Researcher: The target is a spore coat protein U domain-containing protein from Lysobacter: MNRFALSSSSAALTLAIAVALGAAPQAAHANYKTSTGSACLAYGNSTTPDELLYLVNGIRPRYDTDEYILCNFVVDSENGWYNAANSATLSMYFKAGNIDAPVTCTATAGSAYMYGVLTYSAAQTIPATLSSTLTMSGMTSPGSYSWAPFNVNCKLPAKATLARMVLNELGPV

The starting binder is a nanobody: QVQLQESGGGLVQAGGSLRLSCAASGSDVSLFFITWYRQAPGKQREWVATMAPSGSILYASSVEGRFTLSRDNAKNTVYLQMNSLKPEDTAVYYCNLQFPYFDYWGQGTQVTVSS

In silico complex, binder last:
């Protein structure tokens, strides 16, 4: 007659253990998406095909002028980027150009047709002889909007190459 | 339409100071990247300093520690304070306001540093 009480206790213990262990797999939600600068488009006054040099692994101004680029990203967070624990970080990796120059970028998260947009701006020096990284951290988007779009526009200085972009979404995907 | 008016240039002796101003109309300067460039005769345009909309500031290594970029949002005006001026700082200084796909430029103000 006592086997039924033990079975009930074993089932409850098994469920509690599964819940505790299940939290560990859910804690590993960082989701890196990488792309090269060659995925970016000419933007604004940089609209002719020959102003930008599209490389296998990057994008660079073809001439000795600064050029505007627009980069779009795949976003797959389940509930959008609504707080610090469910935010995004973008890292953009630049190769040296031959002079010290700034890169300036504005990110736009969300859609004007839904809950609006939030913008994030960052600047970084690209030293003449060294690689550099521009990072935007803790980015959120308006509302609890699944798959809200994300893009970045940059003024890329002459001779500098945007090589790699990494989007890290911290929330559920 | 965004318009920029620069002022504050002039002649100064080495070791002296000048403050350049860039007054904007037609838009709020706090929404844009603000950059000072300079160009000496016969040389390429040189980056001096950039302020992001967030207020973060970058300086070129040639001016860091001597120049200070600031913004007064109430006056819609950007300032470049130039201290410890050297003859190599002699140039036309241009204010630039970066919009998403093109720039607005001032006409430039001459800075001349005598030895």
């Amino acid at each position: 007659m006592n086997r039924f009480a033990l079975s009930s206790s074993s089932a409850a213990l098994t469920l509690a253990i599964a819940v505790a262990l299940g939290a560990a797999p859910q804690a590993a939600h960082a989701n890196y998406k990488t792309s090269t600068g060659s995925a970016c488009l000419a933007y604004g006054n940089s609209t002719t095909p020959d102003e930008l040099l599209y490389l296998v692994n990057g994008i660079r101004p073809r001439y000795d002028t600064d050029e505007y680029i627009l980069c779009n990203f795949v976003v797959d967070s389940e509930n959008g980027w609504y707080n610090a624990a469910n935010s995004a970080t973008l890292s953009m990796y630049f190769k040296a150009g031959n002079i010290d120059a700034p890169v300036t970028c504005t990110a736009t998260a969300g859609s004007a047709y839904m809950y609006g947009v939030l913008t994030y701006s960052a600047a970084q020096t690209i030293p003449a002889t060294l690689s550099s990284t521009l990072t935007m951290s803790g980015m959120t988007s308006p509302g609890s909007y699944s798959w809200a779009p994300f893009n970045v526009n940059c003024k890329l200085p002459a001779k500098a190459t945007l090589a790699r972009m990494v989007l890290n979404e911290l929330g559920p995907v | 339409q965004v318009q920029l008016q620069e002022s504050g240039g002039g002649l100064v002796q080495a070791g002296g100071s000048l403050r350049l101003s860039c007054a904007a109309s037609g838009s709020d300067v706090s929404l844009f990247f603000i950059t000072w460039y300079r160009q000496a005769p016969g040389k390429q345009r040189e980056w001096v300093a950039t302020m992001a909309p967030s207020g973060s500031i970058l300086y070129a290594s040639s001016v860091e520690g001597r120049f200070t970029l600031s913004r007064d949002n109430a006056k819609n005006t950007v300032y470049l304070q130039m201290n410890s001026l050297k003859p190599e700082d002699t140039a036309v200084y241009y204010c630039n306001l970066q919009f998403p796909y093109f720039d607005y430029w001032g006409q430039g103000t001459q800075v001349t540093v005598s030895s």

How does it sit?

Modeller: Structures and binding outcomes here are all computed predictions, not measurements. With each chain numbered sequentially, the binder's Phe33, Trp47 and Leu58 cover target strands around Pro102, Thr104 and Ala123. Its CDR3 loop meets the target's Tyr68, Lys155 and the loop from Tyr43 to Asn45.

Researcher: The first step puts glycine in place of Asp103 in CDR3. The aspartate packs against and hydrogen-bonds to the target's Tyr68, and forms a salt bridge with Lys155.

Modeller: That is predicted to destabilize the complex greatly, leaving no reliable pose. Glycine has no side chain to supply those interactions.

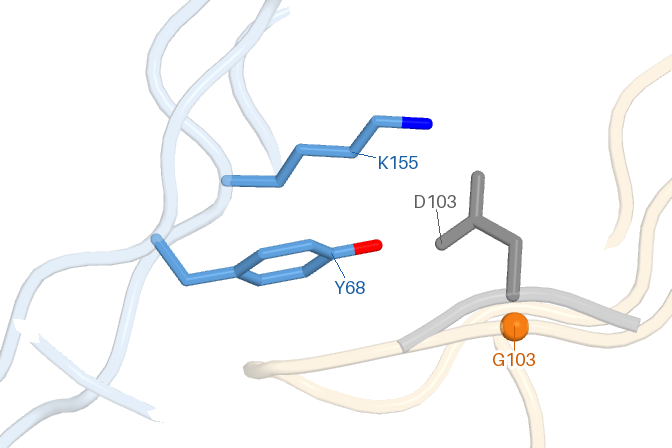
Glycine (orange) in place of Asp103 (gray), overlaid on the baseline pose, with target Tyr68 and Lys155 (blue). Here and below, any dashes link polar atoms that lie close in one sampled model; only those that persist from model to model count as bonds in the text.

Researcher: What about isoleucine in place of Asp103, with serine in place of Thr50, a CDR2 residue grazing the target's Pro102 and Thr104?

Modeller: Strong destabilization is predicted, and the binder's placement is uncertain. Isoleucine cannot pair with a lysine's charge, though serine may also contribute.

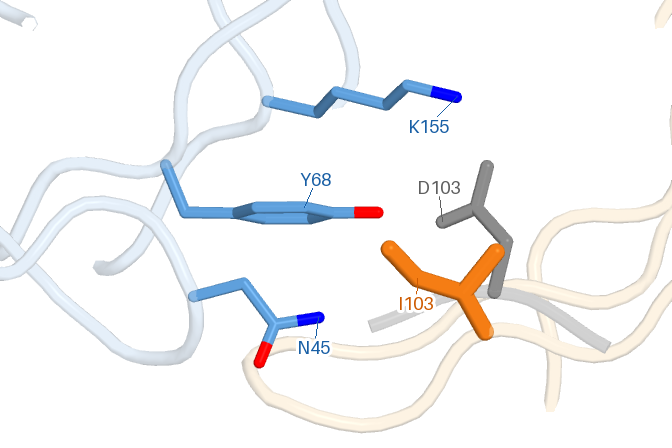
Isoleucine at 103, overlaid on the baseline pose, with target Asn45, Tyr68 and Lys155.

Researcher: And serine in place of Asp103, with phenylalanine in place of Gln98? That CDR3 glutamine rests against the target's Tyr68 and Lys155 and hydrogen-bonds to Thr104.

Modeller: The pair is predicted to destabilize the complex severely, with no dependable pose. Losing the charge, the amide or both could explain it.

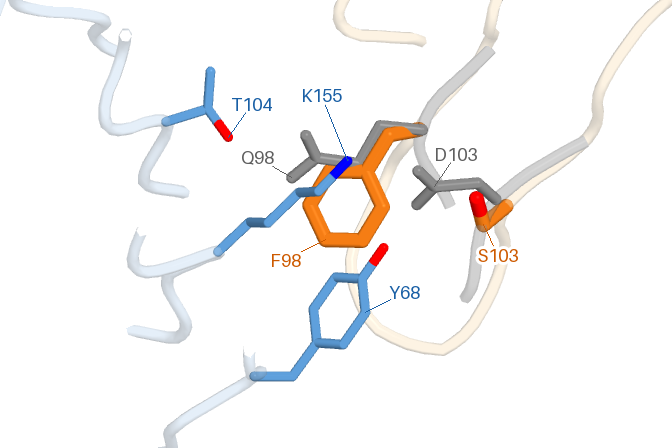
Phenylalanine at 98 and serine at 103, overlaid on the baseline pose, with target Tyr68, Thr104 and Lys155.

Researcher: Suppose glutamate goes in place of Asp103, against the same tyrosine and lysine.

Modeller: This is predicted to stabilize the complex and becomes the baseline. Glu103 keeps the hydrogen bond and salt bridge, and now also packs against the target's Lys155, probably thanks to its extra length. The binder's Tyr101 gains contact with Tyr68 but loses a backbone-to-backbone bond with Asn45.

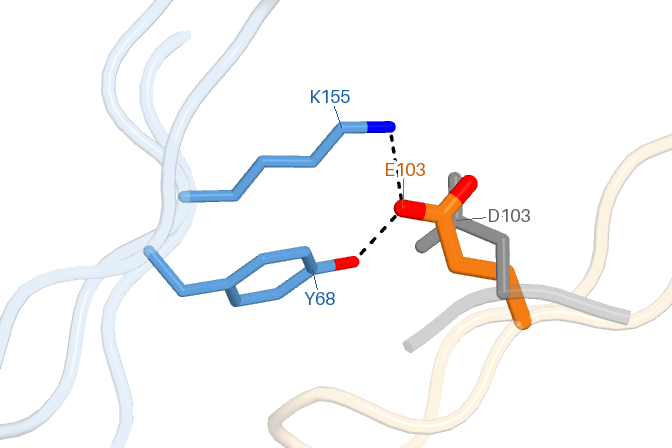
Glutamate at 103, with target Tyr68 and Lys155.

Researcher: Next come tyrosine in place of Phe32, which has no lasting target contact, and arginine in place of Tyr101. Tyr101 lies against the target's Tyr43, Gly44 and Tyr68, with a backbone hydrogen bond to Asn45.

Modeller: Together they are predicted to stabilize the complex, so both join the baseline. Arg101 keeps the packing without the Asn45 bond, and Tyr32 makes no persistent contact. The contacts don't explain the gain, and neither replacement can be credited alone.

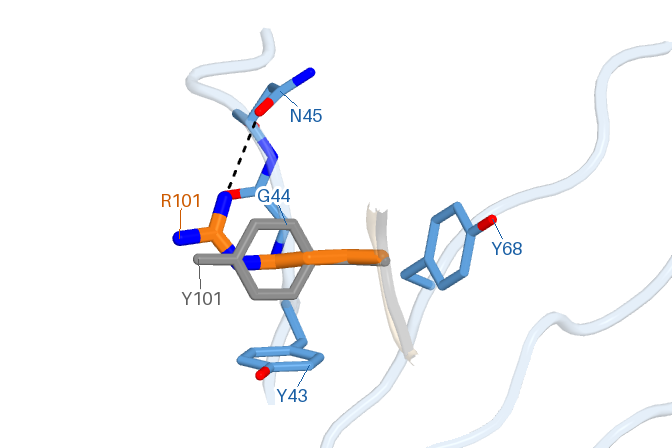
Arginine at 101, with target Tyr43, Gly44, Asn45 and Tyr68.

Researcher: How about threonine in place of Gln98, the partner of target Thr104, with serine in place of Thr50, which brushes Pro102, Thr104 and Ala123?

Modeller: The prediction is a large destabilization. Thr98 loses the hydrogen bond and hardly reaches the target's Tyr68 and Lys155, while Ser50 only grazes Pro102. The binder's Arg101 and Glu103 stop packing on Tyr68, and Phe33 leaves Ala123. Shorter side chains may loosen the whole fit.

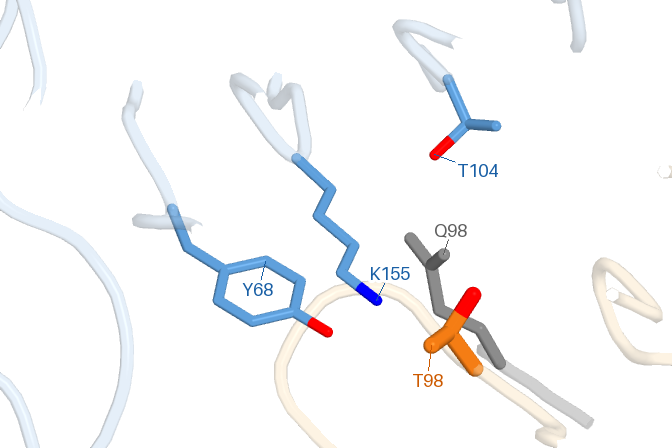
Threonine at 98, with target Tyr68, Thr104 and Lys155.

Researcher: Take tyrosine in place of Gln98, and methionine in place of Arg101, which lies on the target's Tyr43, Gly44 and Tyr68.

Modeller: These are predicted to destabilize the complex. Tyr98 keeps the packing but hydrogen-bonds to the target's Asn153 instead of Thr104, and the binder's Phe99 gains contact with Thr106. Neither Met101 nor Glu103 packs on Tyr68, which may outweigh the new contacts.

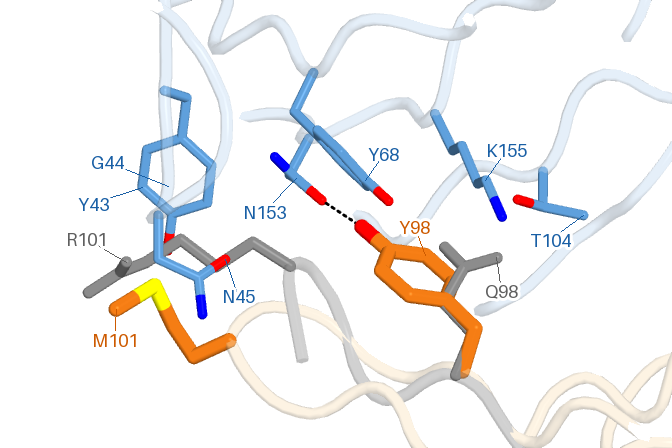
Tyrosine at 98 and methionine at 101, with target residues including Tyr68, Thr104 and Asn153.

Researcher: In CDR2, Leu58 rests on the target's Ala123 and Gln124. What does tyrosine do in its place?

Modeller: It is predicted to destabilize the complex substantially. Tyr58 packs on Ala123 and hydrogen-bonds to its backbone, but loses Gln124. The ring may fit this strand less well than a compact aliphatic group.

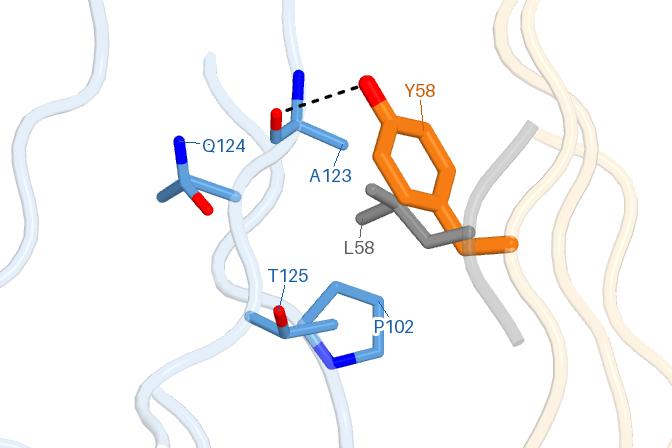
Tyrosine at 58, with target Pro102, Ala123, Gln124 and Thr125.

Researcher: And proline in place of Asp28, a CDR1 residue with no regular target contact?

Modeller: Predicted stability is about the same, so the baseline stays. Proline also makes no lasting contact, which probably explains the tolerance.

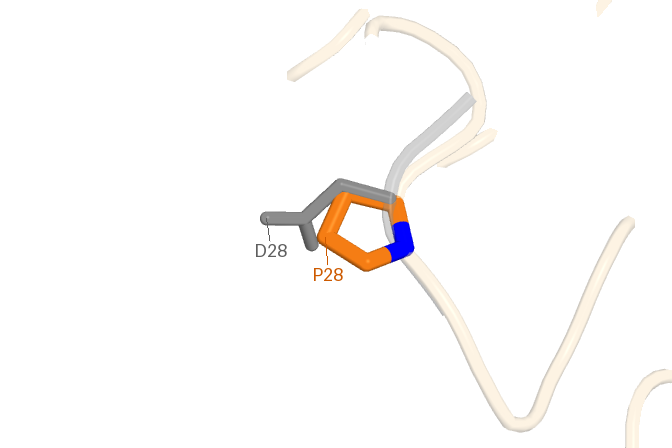
Proline at 28, with no target residue close enough to show.

Researcher: What of lysine in place of Thr50, which lightly touches the target's Pro102, Thr104 and Ala123?

Modeller: That is predicted to destabilize the complex sharply, and no credible pose emerges. There is probably too little room for a long, charged side chain against these uncharged residues.

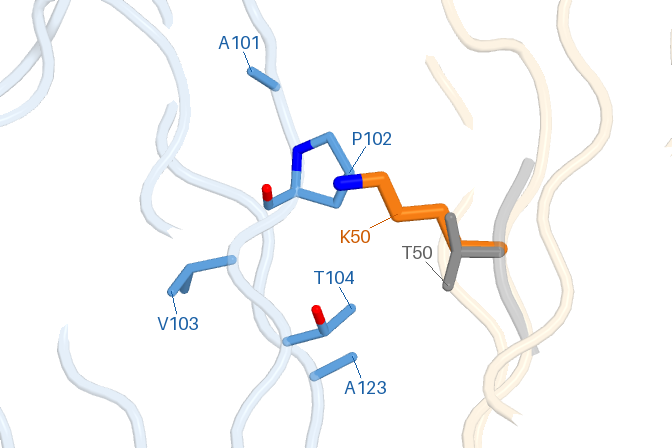
Lysine at 50, overlaid on the baseline pose, with target residues including Pro102, Thr104 and Ala123.

Researcher: Consider phenylalanine in place of both Arg101 and Glu103. Each contacts the target's Tyr68, and the glutamate pairs with Lys155.

Modeller: Major destabilization is predicted, without a trustworthy pose. That fits the other variants lacking an acid at 103, although the replacement at 101 may add to it.

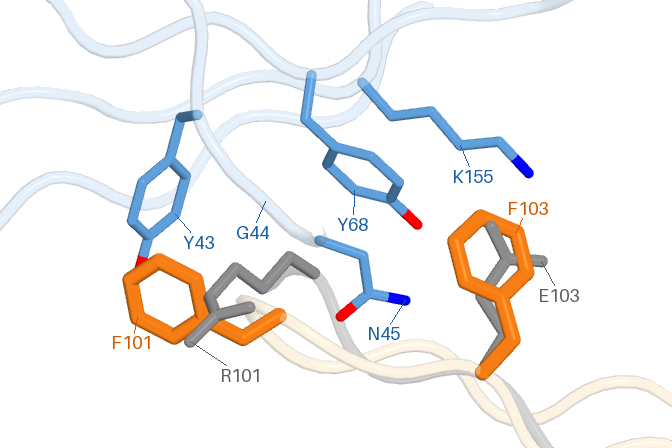
Phenylalanines at 101 and 103, overlaid on the baseline pose, with target residues including Tyr43, Tyr68 and Lys155.

Researcher: This step has valine in place of Thr50 and tyrosine in place of Phe33. That CDR1 ring covers the target's Thr104, Cys105 and Ser121 through Ala123.

Modeller: The combination is predicted to destabilize the complex heavily. Tyr33 hydrogen-bonds to the target's Thr106 and the backbones of Cys105 and Ala122, but packs only on Thr104 and Ser121. Val50 rests on Pro102. The binder's Ser54 gains a bond to Ser121, while its Ser61 loses one to Asp100. The new polar contacts may not repay the lost packing, but valine could share responsibility.

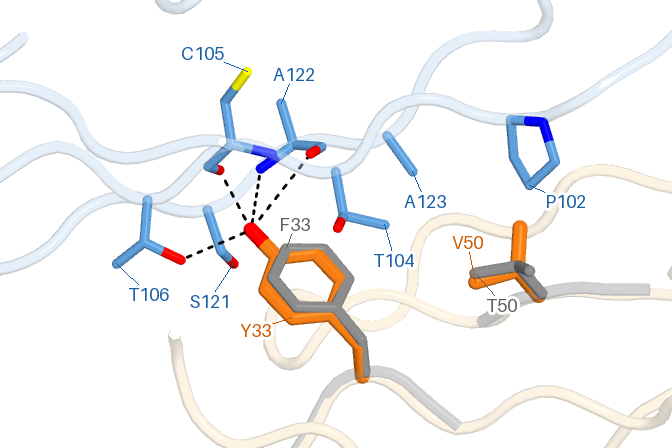
Tyrosine at 33 and valine at 50, with target residues including Pro102, Thr104, Cys105, Thr106 and Ala122.

Researcher: What about threonine in place of Gln98 and tyrosine in place of Arg101, both of which touch the target's Tyr68?

Modeller: They are predicted to destabilize the complex. Tyr101 keeps the packing and restores the backbone bond to the target's Asn45, but Thr98 retains only Tyr68. Threonine again seems too short to bond with Thr104, though undoing the arginine may matter too.

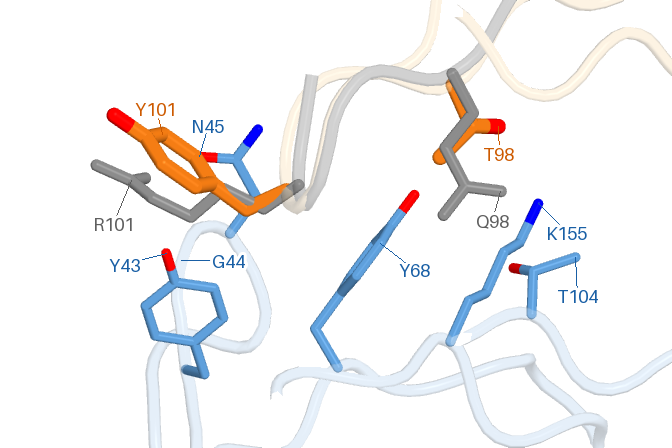
Threonine at 98 and tyrosine at 101, with target residues including Asn45, Tyr68, Thr104 and Lys155.

Researcher: And glycine in place of Ser54, which just brushes the target's Ser121 from CDR2?

Modeller: The complex is predicted to be about as stable, and the baseline stands. That faint contact disappears, suggesting it contributes little.

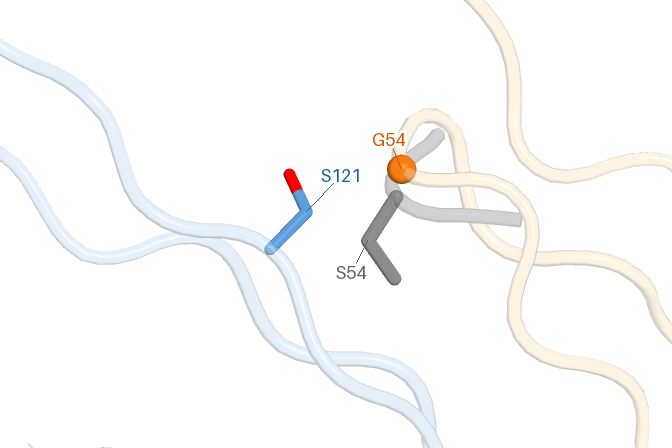
Glycine at 54, with target Ser121.

Researcher: Now take isoleucine in place of Leu58, over the target's Ala123 and Gln124, and threonine in place of Tyr59, which has no consistent contact.

Modeller: This pair is predicted to stabilize the complex and enters the baseline. Ile58 keeps both contacts and adds the target's Pro102, while Thr59 grazes Thr125. The binder's Tyr37 loses its hydrogen bond to Lys155. Broader nonpolar packing is a plausible reason, but either replacement could be responsible.

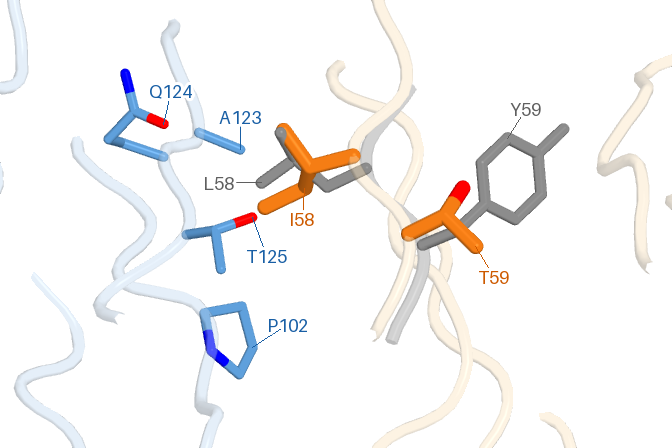
Isoleucine at 58 and threonine at 59, with target Pro102, Ala123, Gln124 and Thr125.

Researcher: What happens with asparagine in place of Phe33, spanning the target strands at Thr104 and Ala122, and tryptophan in place of Arg101, beside the target's Tyr43 and Tyr68?

Modeller: They are predicted to destabilize the complex markedly, leaving the pose unresolved. Asparagine probably cannot replace the ring's broad nonpolar surface, and tryptophan may crowd its neighbours.

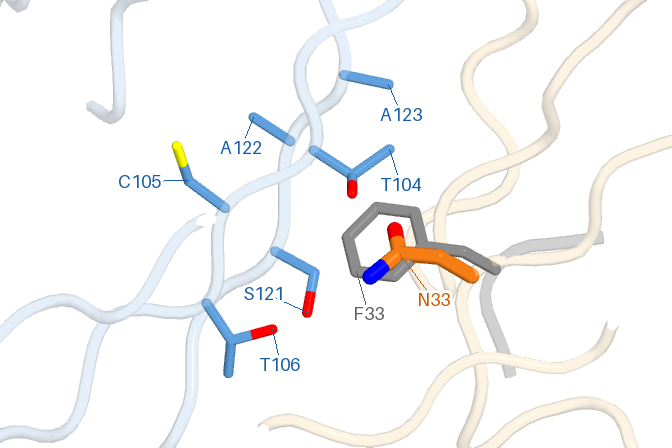
Asparagine at 33, overlaid on the baseline pose, with target residues including Thr104, Cys105, Ser121 and Ala123.

Researcher: And glycine in place of Ala52, which skims the target's Ala123, with alanine in place of Pro100, whose backbone hydrogen-bonds to Tyr68?

Modeller: Predicted stability is essentially unchanged, so neither is kept. Gly52 loses its contact, and Ala100 only brushes the target's Tyr43, Tyr68 and Asn153. The contacts don't show why losing the hydrogen bond costs so little.

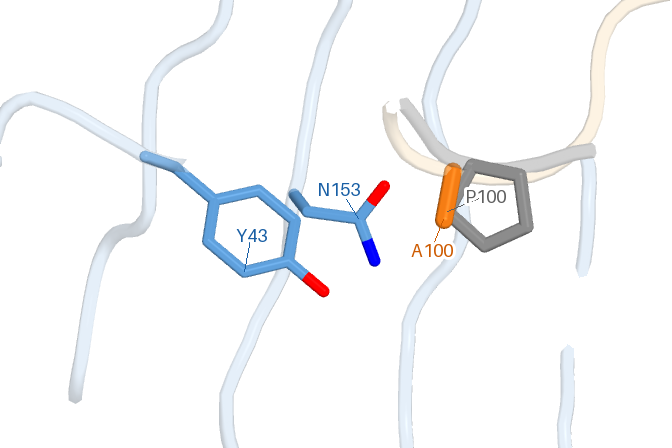
Alanine at 100, with target Tyr43 and Asn153.

Researcher: Which design is best overall?

Modeller: The one carrying Tyr32, Ile58, Thr59, Arg101 and Glu103. It has a confidently modelled interface and is predicted to form a far more stable complex than the start: QVQLQESGGGLVQAGGSLRLSCAASGSDVSLYFITWYRQAPGKQREWVATMAPSGSIITASSVEGRFTLSRDNAKNTVYLQMNSLKPEDTAVYYCNLQFPRFEYWGQGTQVTVSS

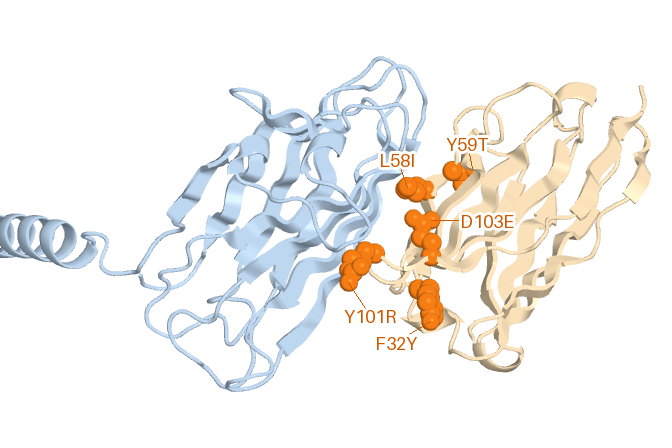
The final complex, with the target pale blue, the binder pale orange and side chains differing from the start as orange spheres.

Researcher: So what does this target want from a binder?

Modeller: The predictions favor an acid at binder position 103, preferably glutamate, facing the target's Tyr68 and Lys155. They favor glutamine at 98, reaching Thr104, and arginine at 101 along Tyr43, Gly44 and Tyr68. Across the target strands they favor nonpolar packing from Phe33, Trp47 and a compact aliphatic residue at 58. Trp47 is never varied, and the evidence at 33, 98 and 101 comes from paired replacements.

They argue against removing the acid at 103, or placing lysine at 50 or tyrosine at 58. Extra hydrogen bonds that come at the expense of packing also fare poorly here, while the replacements at 28, 52, 54 and 100 make little predicted difference.